# Mutating a nanobody against a bacterial CYTH domain protein

The target was a bacterial CYTH domain protein.

Target sequence: MEIERKFLLKGDDWRSRILSSIEIKQGYISDVPERTVRIRITQNKAWLTIKGTTKGIKREEFEFEICKADAEKMLVVFCDNNKIIKTRHIVKHQNRTWEIDEFEGKLKGLIIAETELESENEVIELPEWLGKEVSYDSRYFNSNLIKETFTDEGFS

Starting nanobody (VHH), numbered sequentially along the chain: QVQLQESGGGLVQPGGSLRLSCAASGSTISDYIVGWYRQVPGKERELVATINVGGSKFFADSARGRFTISRGNAKNTVYLQMNNLKPEDTAVYYCWSYDIDGGGKDTWGQGTQVTVSS

Structure prediction before any mutation:
Amino acid sequence: MEIERKFLLKGDDWRSRILSSIEIKQGYISDVPERTVRIRITQNKAWLTIKGTTKGIKREEFEFEICKADAEKMLVVFCDNNKIIKTRHIVKHQNRTWEIDEFEGKLKGLIIAETELESENEVIELPEWLGKEVSYDSRYFNSNLIKETFTDEGFS
Amino acid sequence: QVQLQESGGGLVQPGGSLRLSCAASGSTISDYIVGWYRQVPGKERELVATINVGGSKFFADSARGRFTISRGNAKNTVYLQMNNLKPEDTAVYYCWSYDIDGGGKDTWGQGTQVTVSS
């Protein structure tokens, strides 16, 4: 079970707070909302992830580490036009970890902050560098972002 | 699943030094961002120092210049060397790790008490 909230960013003050960054390359074998199938490659690991339908800010999630060589091949064979490349930055605000994804390619300019919750009802203190919450906007699901182009005026 | 165990806390006089150890089991610590937090009763935990996978370090203003952080990968351990300790450094110190390359999960140790008192 994955429970998360997502926000746009306001300004650049979060950049001085970055603890670490990693490049993520991912692609979708299936982008069907009820059963997305994602291949993700990070620095030294690769993952197969299956997610169910989002209900509110929750969705079922099953994640399996897989061989990186296999994942590279699966991205080429099955995910041709369904790829995302992004840099994930880790920022702490008080006791909470924030993942700030800075997208590239067709999505260049899009930056999304995410944090995982233990329950839907968890109250969190929002850093001042967050902008609009987009948790409930399905256009910001990575599986839907593969279909988008981002510009200074938003999605096109 | 990584598990973290702190050690090295204790009672020390102002100006003294302590070295905290964070031993990891269940996974290789070099694959994680690792750091130290501290908590004074009645206050939230505050970040003290981190070391990322590539070896880059981050220090809170209160720690910069007095504390150092290092990784002993052969012993699967991260160390916090605390020098010139002050009464304000008295707290429970927690080891923390984050799996940036995988599941994106925080892990915390149980904490070790540091007391700086004359």

All structures and outcomes were computed rather than measured, so each effect on binding should be read as a prediction.

## Y98R

By the model's reckoning, the Y98R mutant was a weaker binder than the starting nanobody, which remained the working design. In the binder's CDR3, Y98 had rested against target I90, T97 and E99 and hydrogen-bonded to E99. Arginine kept the contacts with I90 and T97 and formed a salt bridge with E99. The charge pair apparently could not replace the fit of the aromatic ring.

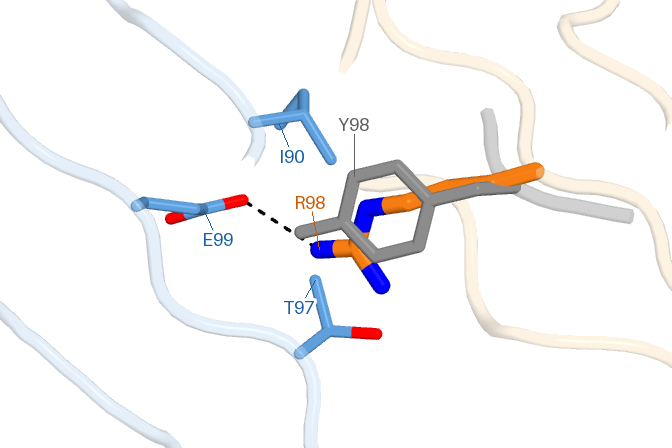
Y98R beside target I90, T97 and E99, with the old side chain in gray, the new one in orange and target residues in blue. Each close-up shows one of several predicted models, with close polar atoms joined by dashes; the text goes by what most predictions agree on, which may be fewer bonds.

## D101E

With D101E, interaction with the target was predicted to be favoured, and this mutant became the working design. In CDR3, D101 had hydrogen-bonded to target T42, W47 and the backbone of Q43, and had leaned on K45. Glutamate retained these partners, touched target I22 and added hydrogen bonds to the N44 side chain and the backbones of N44 and K45. Its extra methylene probably let the carboxylate settle further into this target loop. Elsewhere, binder D31 gained a salt bridge with target K45, while binder N52 left target S20.

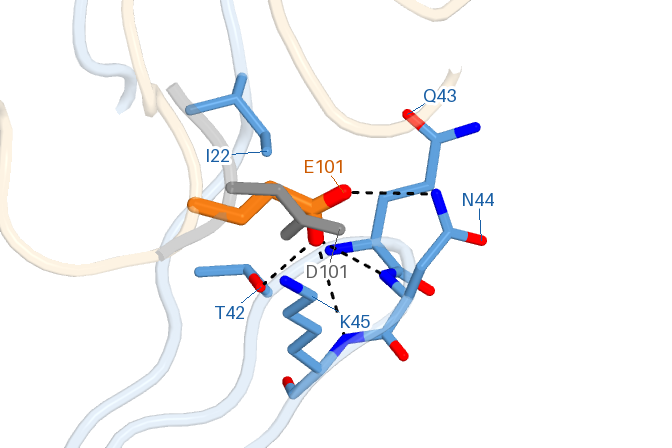
D101E with target I22, T42, Q43, N44 and K45.

## I33N

The binder carrying I33N fell far short of the working design in predicted binding and was set aside. I33, in CDR1, had lain against target S20 and I90. Asparagine hydrogen-bonded to S20 but lost I90, and the bridge from binder D31 to target K45 also disappeared. An amide is costly to strip of water, and it seemed a poor substitute for hydrocarbon beside I90.

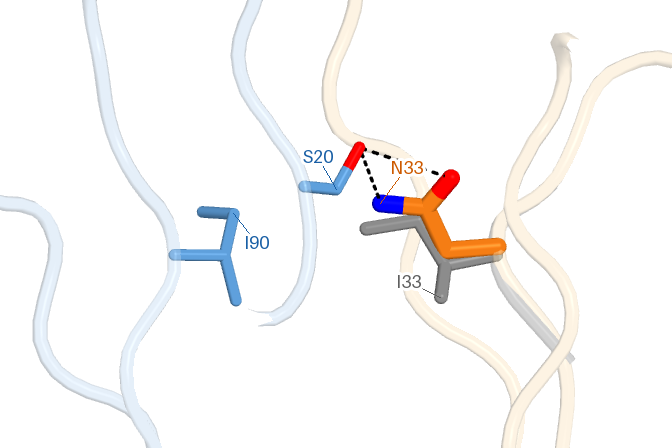
I33N with target S20 and I90.

## I100V

The model rated I100V about as good a binder as the working design, which stayed unchanged. In CDR3, I100 had touched target S20, I22 and I90, and the shorter valine gave up only S20. Binder Y37 gained a hydrogen bond to target K92 and binder N52 regained target S20, while binder E101 lost target I22. Keeping the nonpolar contacts at position 100 appeared to be enough.

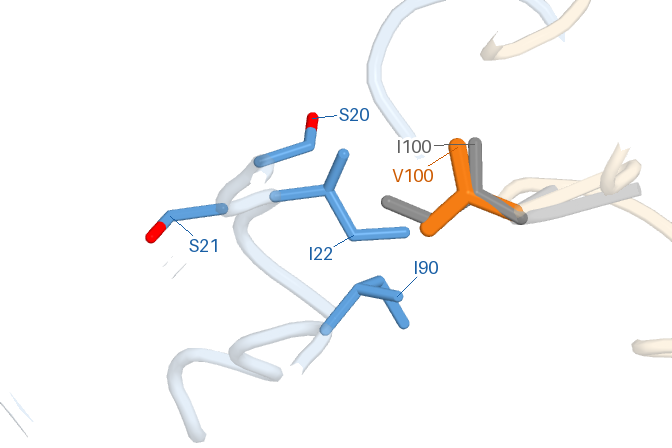
I100V with target S20, S21, I22 and I90.

## W96L, I100V and D106M

Under W96L, I100V and D106M together, binding was predicted to be strongly disfavoured, and the set was dropped. Within CDR3, W96 had covered target L19 and K92, I100 had touched target S20, I22 and I90, and D106 had made a salt bridge with target K92 and a hydrogen bond to T97. The mutant could not be placed reliably on the target, so its contacts were unknown. Since I100V alone had been tolerated, suspicion fell on losing the large ring, the negative charge or both around target K92.

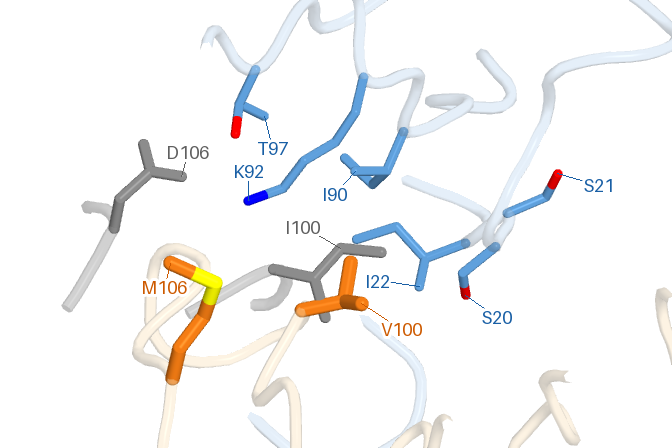
I100V and D106M with target S20, I22, I90, K92 and T97.

## F58I, Y98E and D106G

Carrying F58I, Y98E and D106G, the nanobody underperformed the working design in modelled binding and was not kept. In CDR2, I58 preserved the phenylalanine's contact with target L19. In CDR3, E98 hydrogen-bonded to target T97 but lost I90 and brought a negative charge near target E99, while G106 gave up the bonds to target K92 and T97. Binder I33 also shifted from target S20 and I90 to L19, and binder D31 lost its salt bridge. Charge repulsion and lost contacts plausibly outweighed new hydrogen bonds elsewhere, though no single mutation could be blamed.

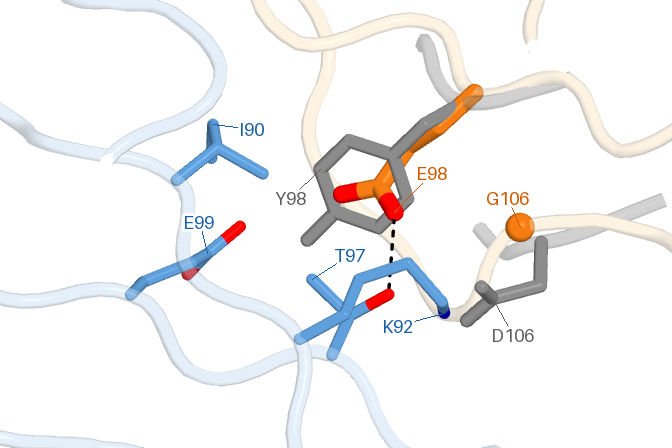
Y98E and D106G with target I90, K92, T97 and E99.

## I33H

By the model's estimate, I33H was a much weaker binder than the working design, and isoleucine stayed. Histidine touched and hydrogen-bonded to target S20 but lacked the isoleucine's contact with target I90. As with asparagine, a polar bond from this CDR1 position seemed unable to repay the lost nonpolar contact.

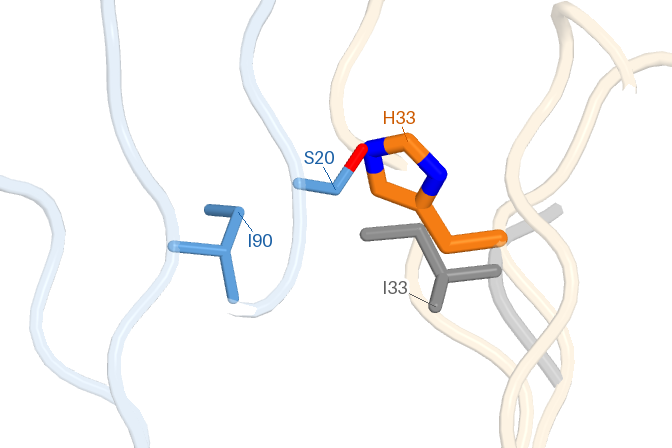
I33H with target S20 and I90.

## I33L

With I33L, binding was expected to be favoured, and the mutation joined D101E in the working design. Leucine held the isoleucine's contacts with target S20 and I90 and also reached L19. Binder T50 and N52 gained contact with target L19 and S20, respectively, although binder D31 lost its salt bridge and binder E101 lost target I22. Moving the side chain's branch outward probably improved its fit on this largely nonpolar strand surface.

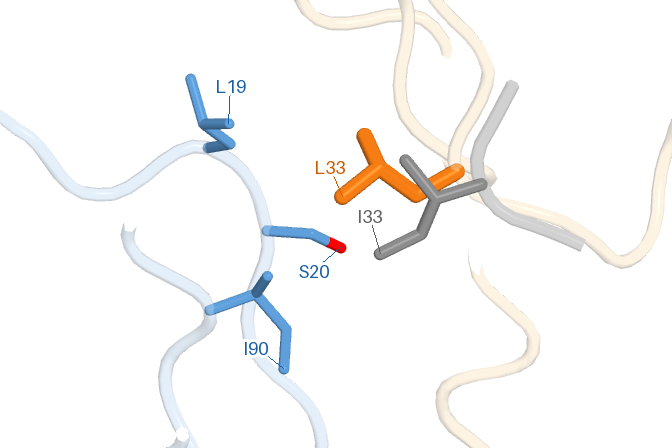
I33L with target L19, S20 and I90.

## I100V

The binder carrying I100V, now alongside L33, roughly matched the working design in predicted binding and was not adopted. Isoleucine had touched target S20, S21, I22 and I90, whereas valine reached only I22 and I90. The serine contacts again appeared dispensable.

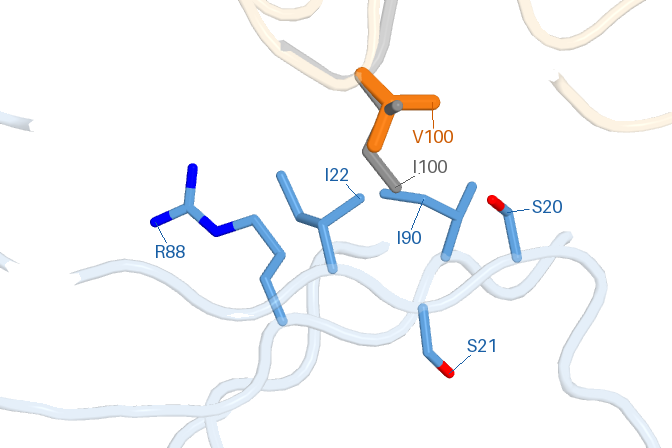
I100V with target S20, S21, I22, R88 and I90.

## G102R

As the model judged it, G102R bound about as well as the working design, which was retained. G102, in CDR3, had only grazed target W47. Arginine lay against that ring and formed a salt bridge with target E63. Among other shifts, binder E101 lost its backbone hydrogen bond to target W47, binder T50 left target L19, and binder E44 approached the like-charged target E125. Gains and losses may have cancelled.

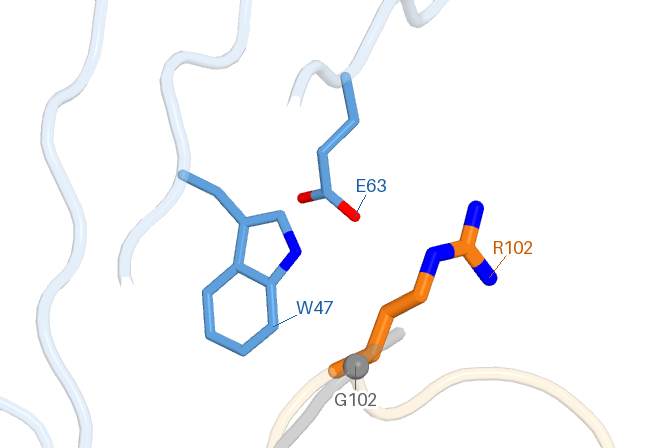
G102R with target W47 and E63.

## F58N

Under F58N, the computed interaction was essentially unaffected, and phenylalanine stayed. Both side chains touched target L19 from CDR2, although binder framework residue L47 lost its own contact with L19 in the mutant. Position 58 did not seem to need an aromatic ring.

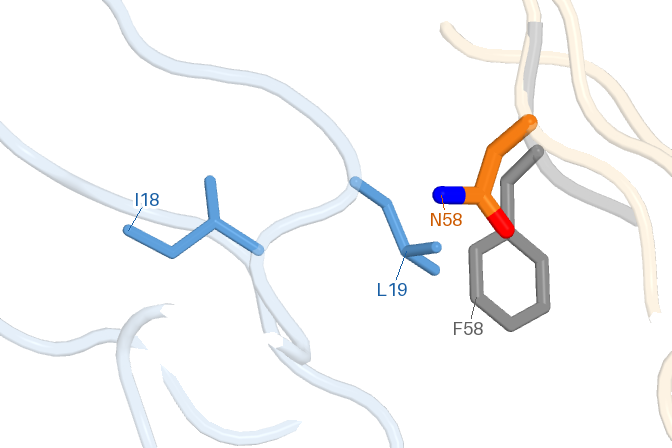
F58N with target I18 and L19.

## D31E

The nanobody bearing D31E was about level with the working design in predicted binding and did not replace it. D31, in CDR1, had no lasting contact with the target, and the longer glutamate merely brushed target K45. So marginal an encounter presumably added little, despite the opposite charges.

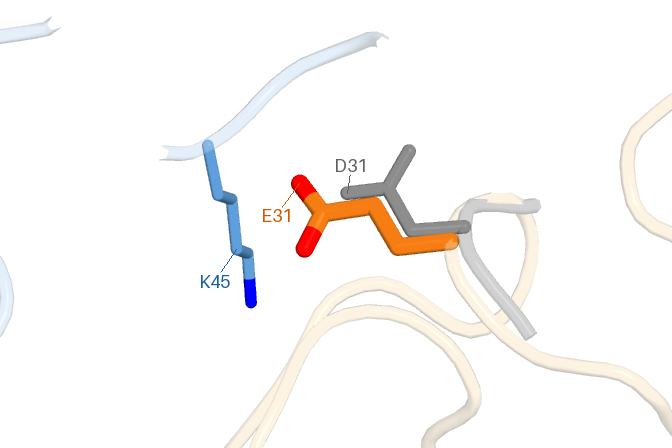
D31E with target K45.

## I100F

The model reckoned I100F a far weaker binder than the working design, and it was discarded. Phenylalanine kept the isoleucine's contacts with target S20, I22 and I90 and lost S21, while binder E101 gained contact with target I22 and K45. These changes did not explain the large drop, since valine had lost S21 harmlessly. The ring may have been too bulky for a site that accepted smaller, branched side chains.

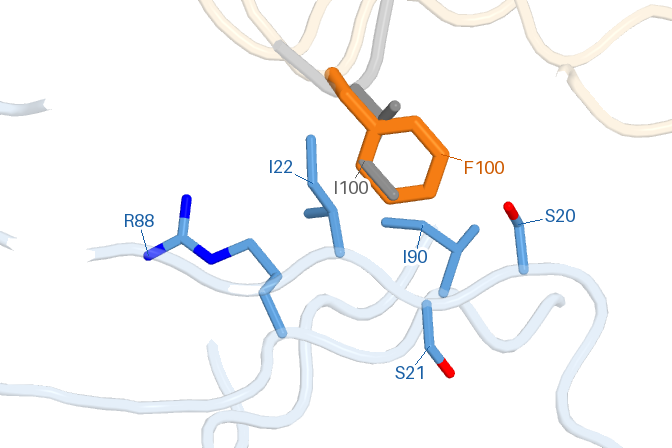
I100F with target S20, S21, I22, R88 and I90.

## D31E, I100V and G102R

With D31E, I100V and G102R combined, interaction was predicted to be favoured, and all three entered the working design. Where D31 had lacked a steady partner, E31 formed a salt bridge with target K45. Binder V100 kept target I22 and I90 while releasing the serines, and binder R102 replaced a glancing touch on target W47 with fuller contact and a bridge to target E63. Binder K105 newly met target E116 and E118, forming a salt bridge with the latter, although binder E101 lost its backbone bond to target W47.

Each mutation alone had been about neutral in the same working design. The gain therefore belonged to the combination, perhaps because the loops settled in a way that allowed these charge pairs to form together.

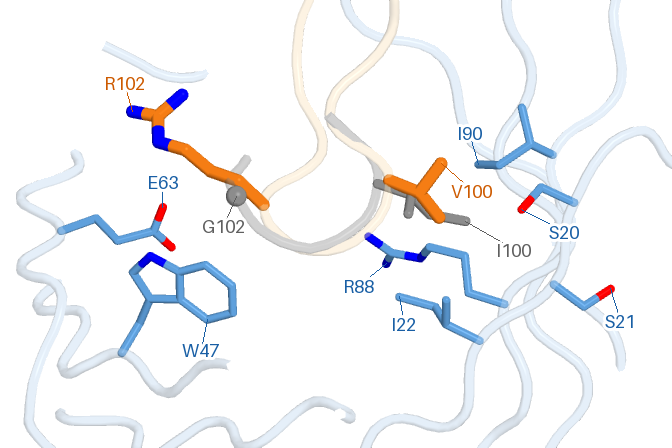
I100V and G102R with target S20, I22, W47, E63 and I90.

## L33F

The binder carrying L33F underperformed the working design in computed binding, so leucine stayed. Phenylalanine touched the same target residues, L19, S20 and I90, but binder framework residue Y37 lost its hydrogen bond to target K92. The larger ring may have nudged the interface out of place, suggesting that position 33 depended on shape as well as nonpolar character.

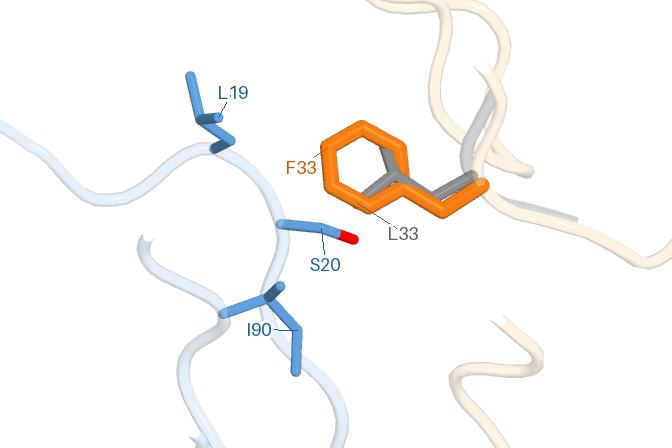
L33F with target L19, S20 and I90.

## S56T

By the model's reckoning, S56T was about as good a binder as the working design, and it was not carried forward. Neither serine nor threonine at this CDR2 position engaged the target consistently, which probably left the added methyl group with little to influence.

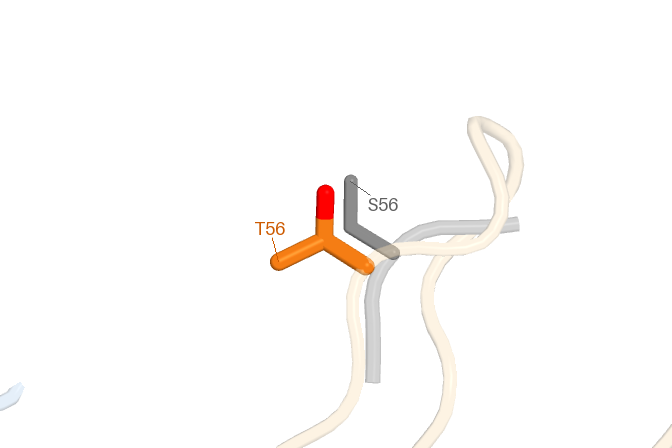
S56T, with no target residue near enough to be drawn.

## T50I, E101F and G103H

Under T50I, E101F and G103H, binding was expected to be heavily disfavoured, and the working design stood. In CDR2, I50 touched target L19 as threonine had. In CDR3, H103 hydrogen-bonded to target E99 and E116, where glycine had only skimmed E99. Binder F101 rested on target I22 and T42 but lost the glutamate's hydrogen bonds to the loop from T42 to K45. Binder V100 also lost target I22, and binder K105 lost target E118. Losing the loop bonds was a likely cause, but the mutations were not tested separately.

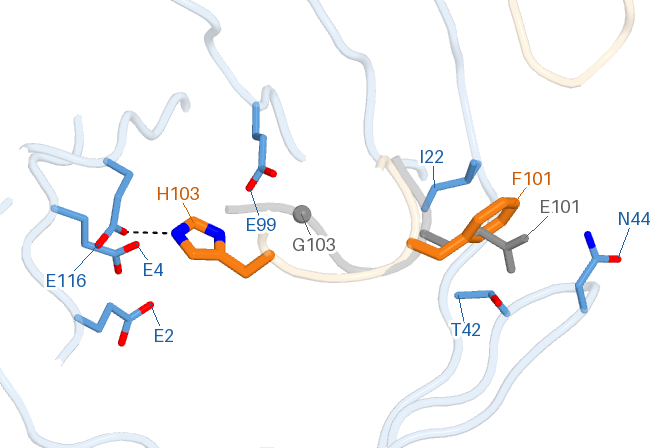
E101F and G103H with target I22, T42, N44, E99 and E116.

## F58N

Carrying F58N, the updated binder approximately matched the working design in predicted binding, and the mutation was left out. Asparagine again preserved the phenylalanine's contact with target L19, supporting the view that this CDR2 position was tolerant.

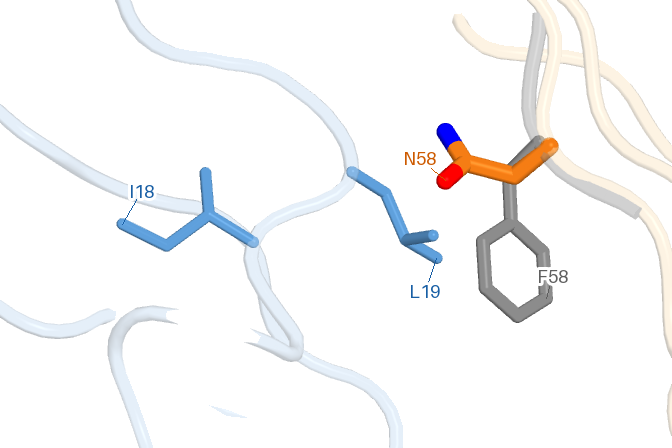
F58N beside target I18 and L19.

## D31E, I33L, I100V, D101E and G102R

The best design overall carried these five mutations. It was predicted to bind far better than the starting nanobody, and its interface was modelled with confidence.

Final sequence: QVQLQESGGGLVQPGGSLRLSCAASGSTISEYLVGWYRQVPGKERELVATINVGGSKFFADSARGRFTISRGNAKNTVYLQMNNLKPEDTAVYYCWSYDVERGGKDTWGQGTQVTVSS

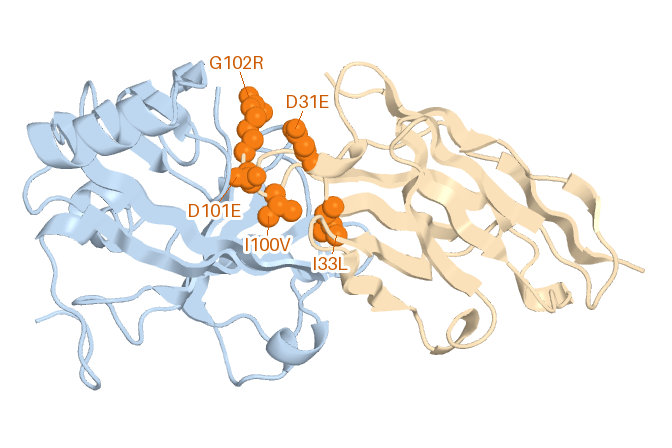
The whole final complex, with the target in pale blue, the binder in pale orange and side chains that differ from the start as orange spheres.

## What this target wants from a binder

On the target's strand surface around L19, S20, I22 and I90, the predictions favoured moderately sized aliphatic side chains: leucine at binder position 33, and valine or isoleucine at 100. They also favoured keeping binder Y98 against target I90, T97 and E99. Binder Y37, W96 and D106 surrounded target K92, although their individual contributions were never isolated.

Around that surface, the predictions favoured long charged side chains. Glutamate at binder position 101 hydrogen-bonded to the target loop from T42 to K45 and helped on its own. Binder E31 and R102, paired with target K45 and E63, helped when introduced together with V100, a combination that also brought binder K105 to target E118. Binder positions 56 and 58 were indifferent to the single mutations tried.

The predictions argued against polar residues at binder position 33, phenylalanine at 33 or 100, and arginine at 98. They also disfavoured the combinations that removed binder W96, Y98, E101 or D106. A new hydrogen bond or salt bridge was no assurance of better predicted binding, especially when it displaced a well-fitting nonpolar or aromatic side chain.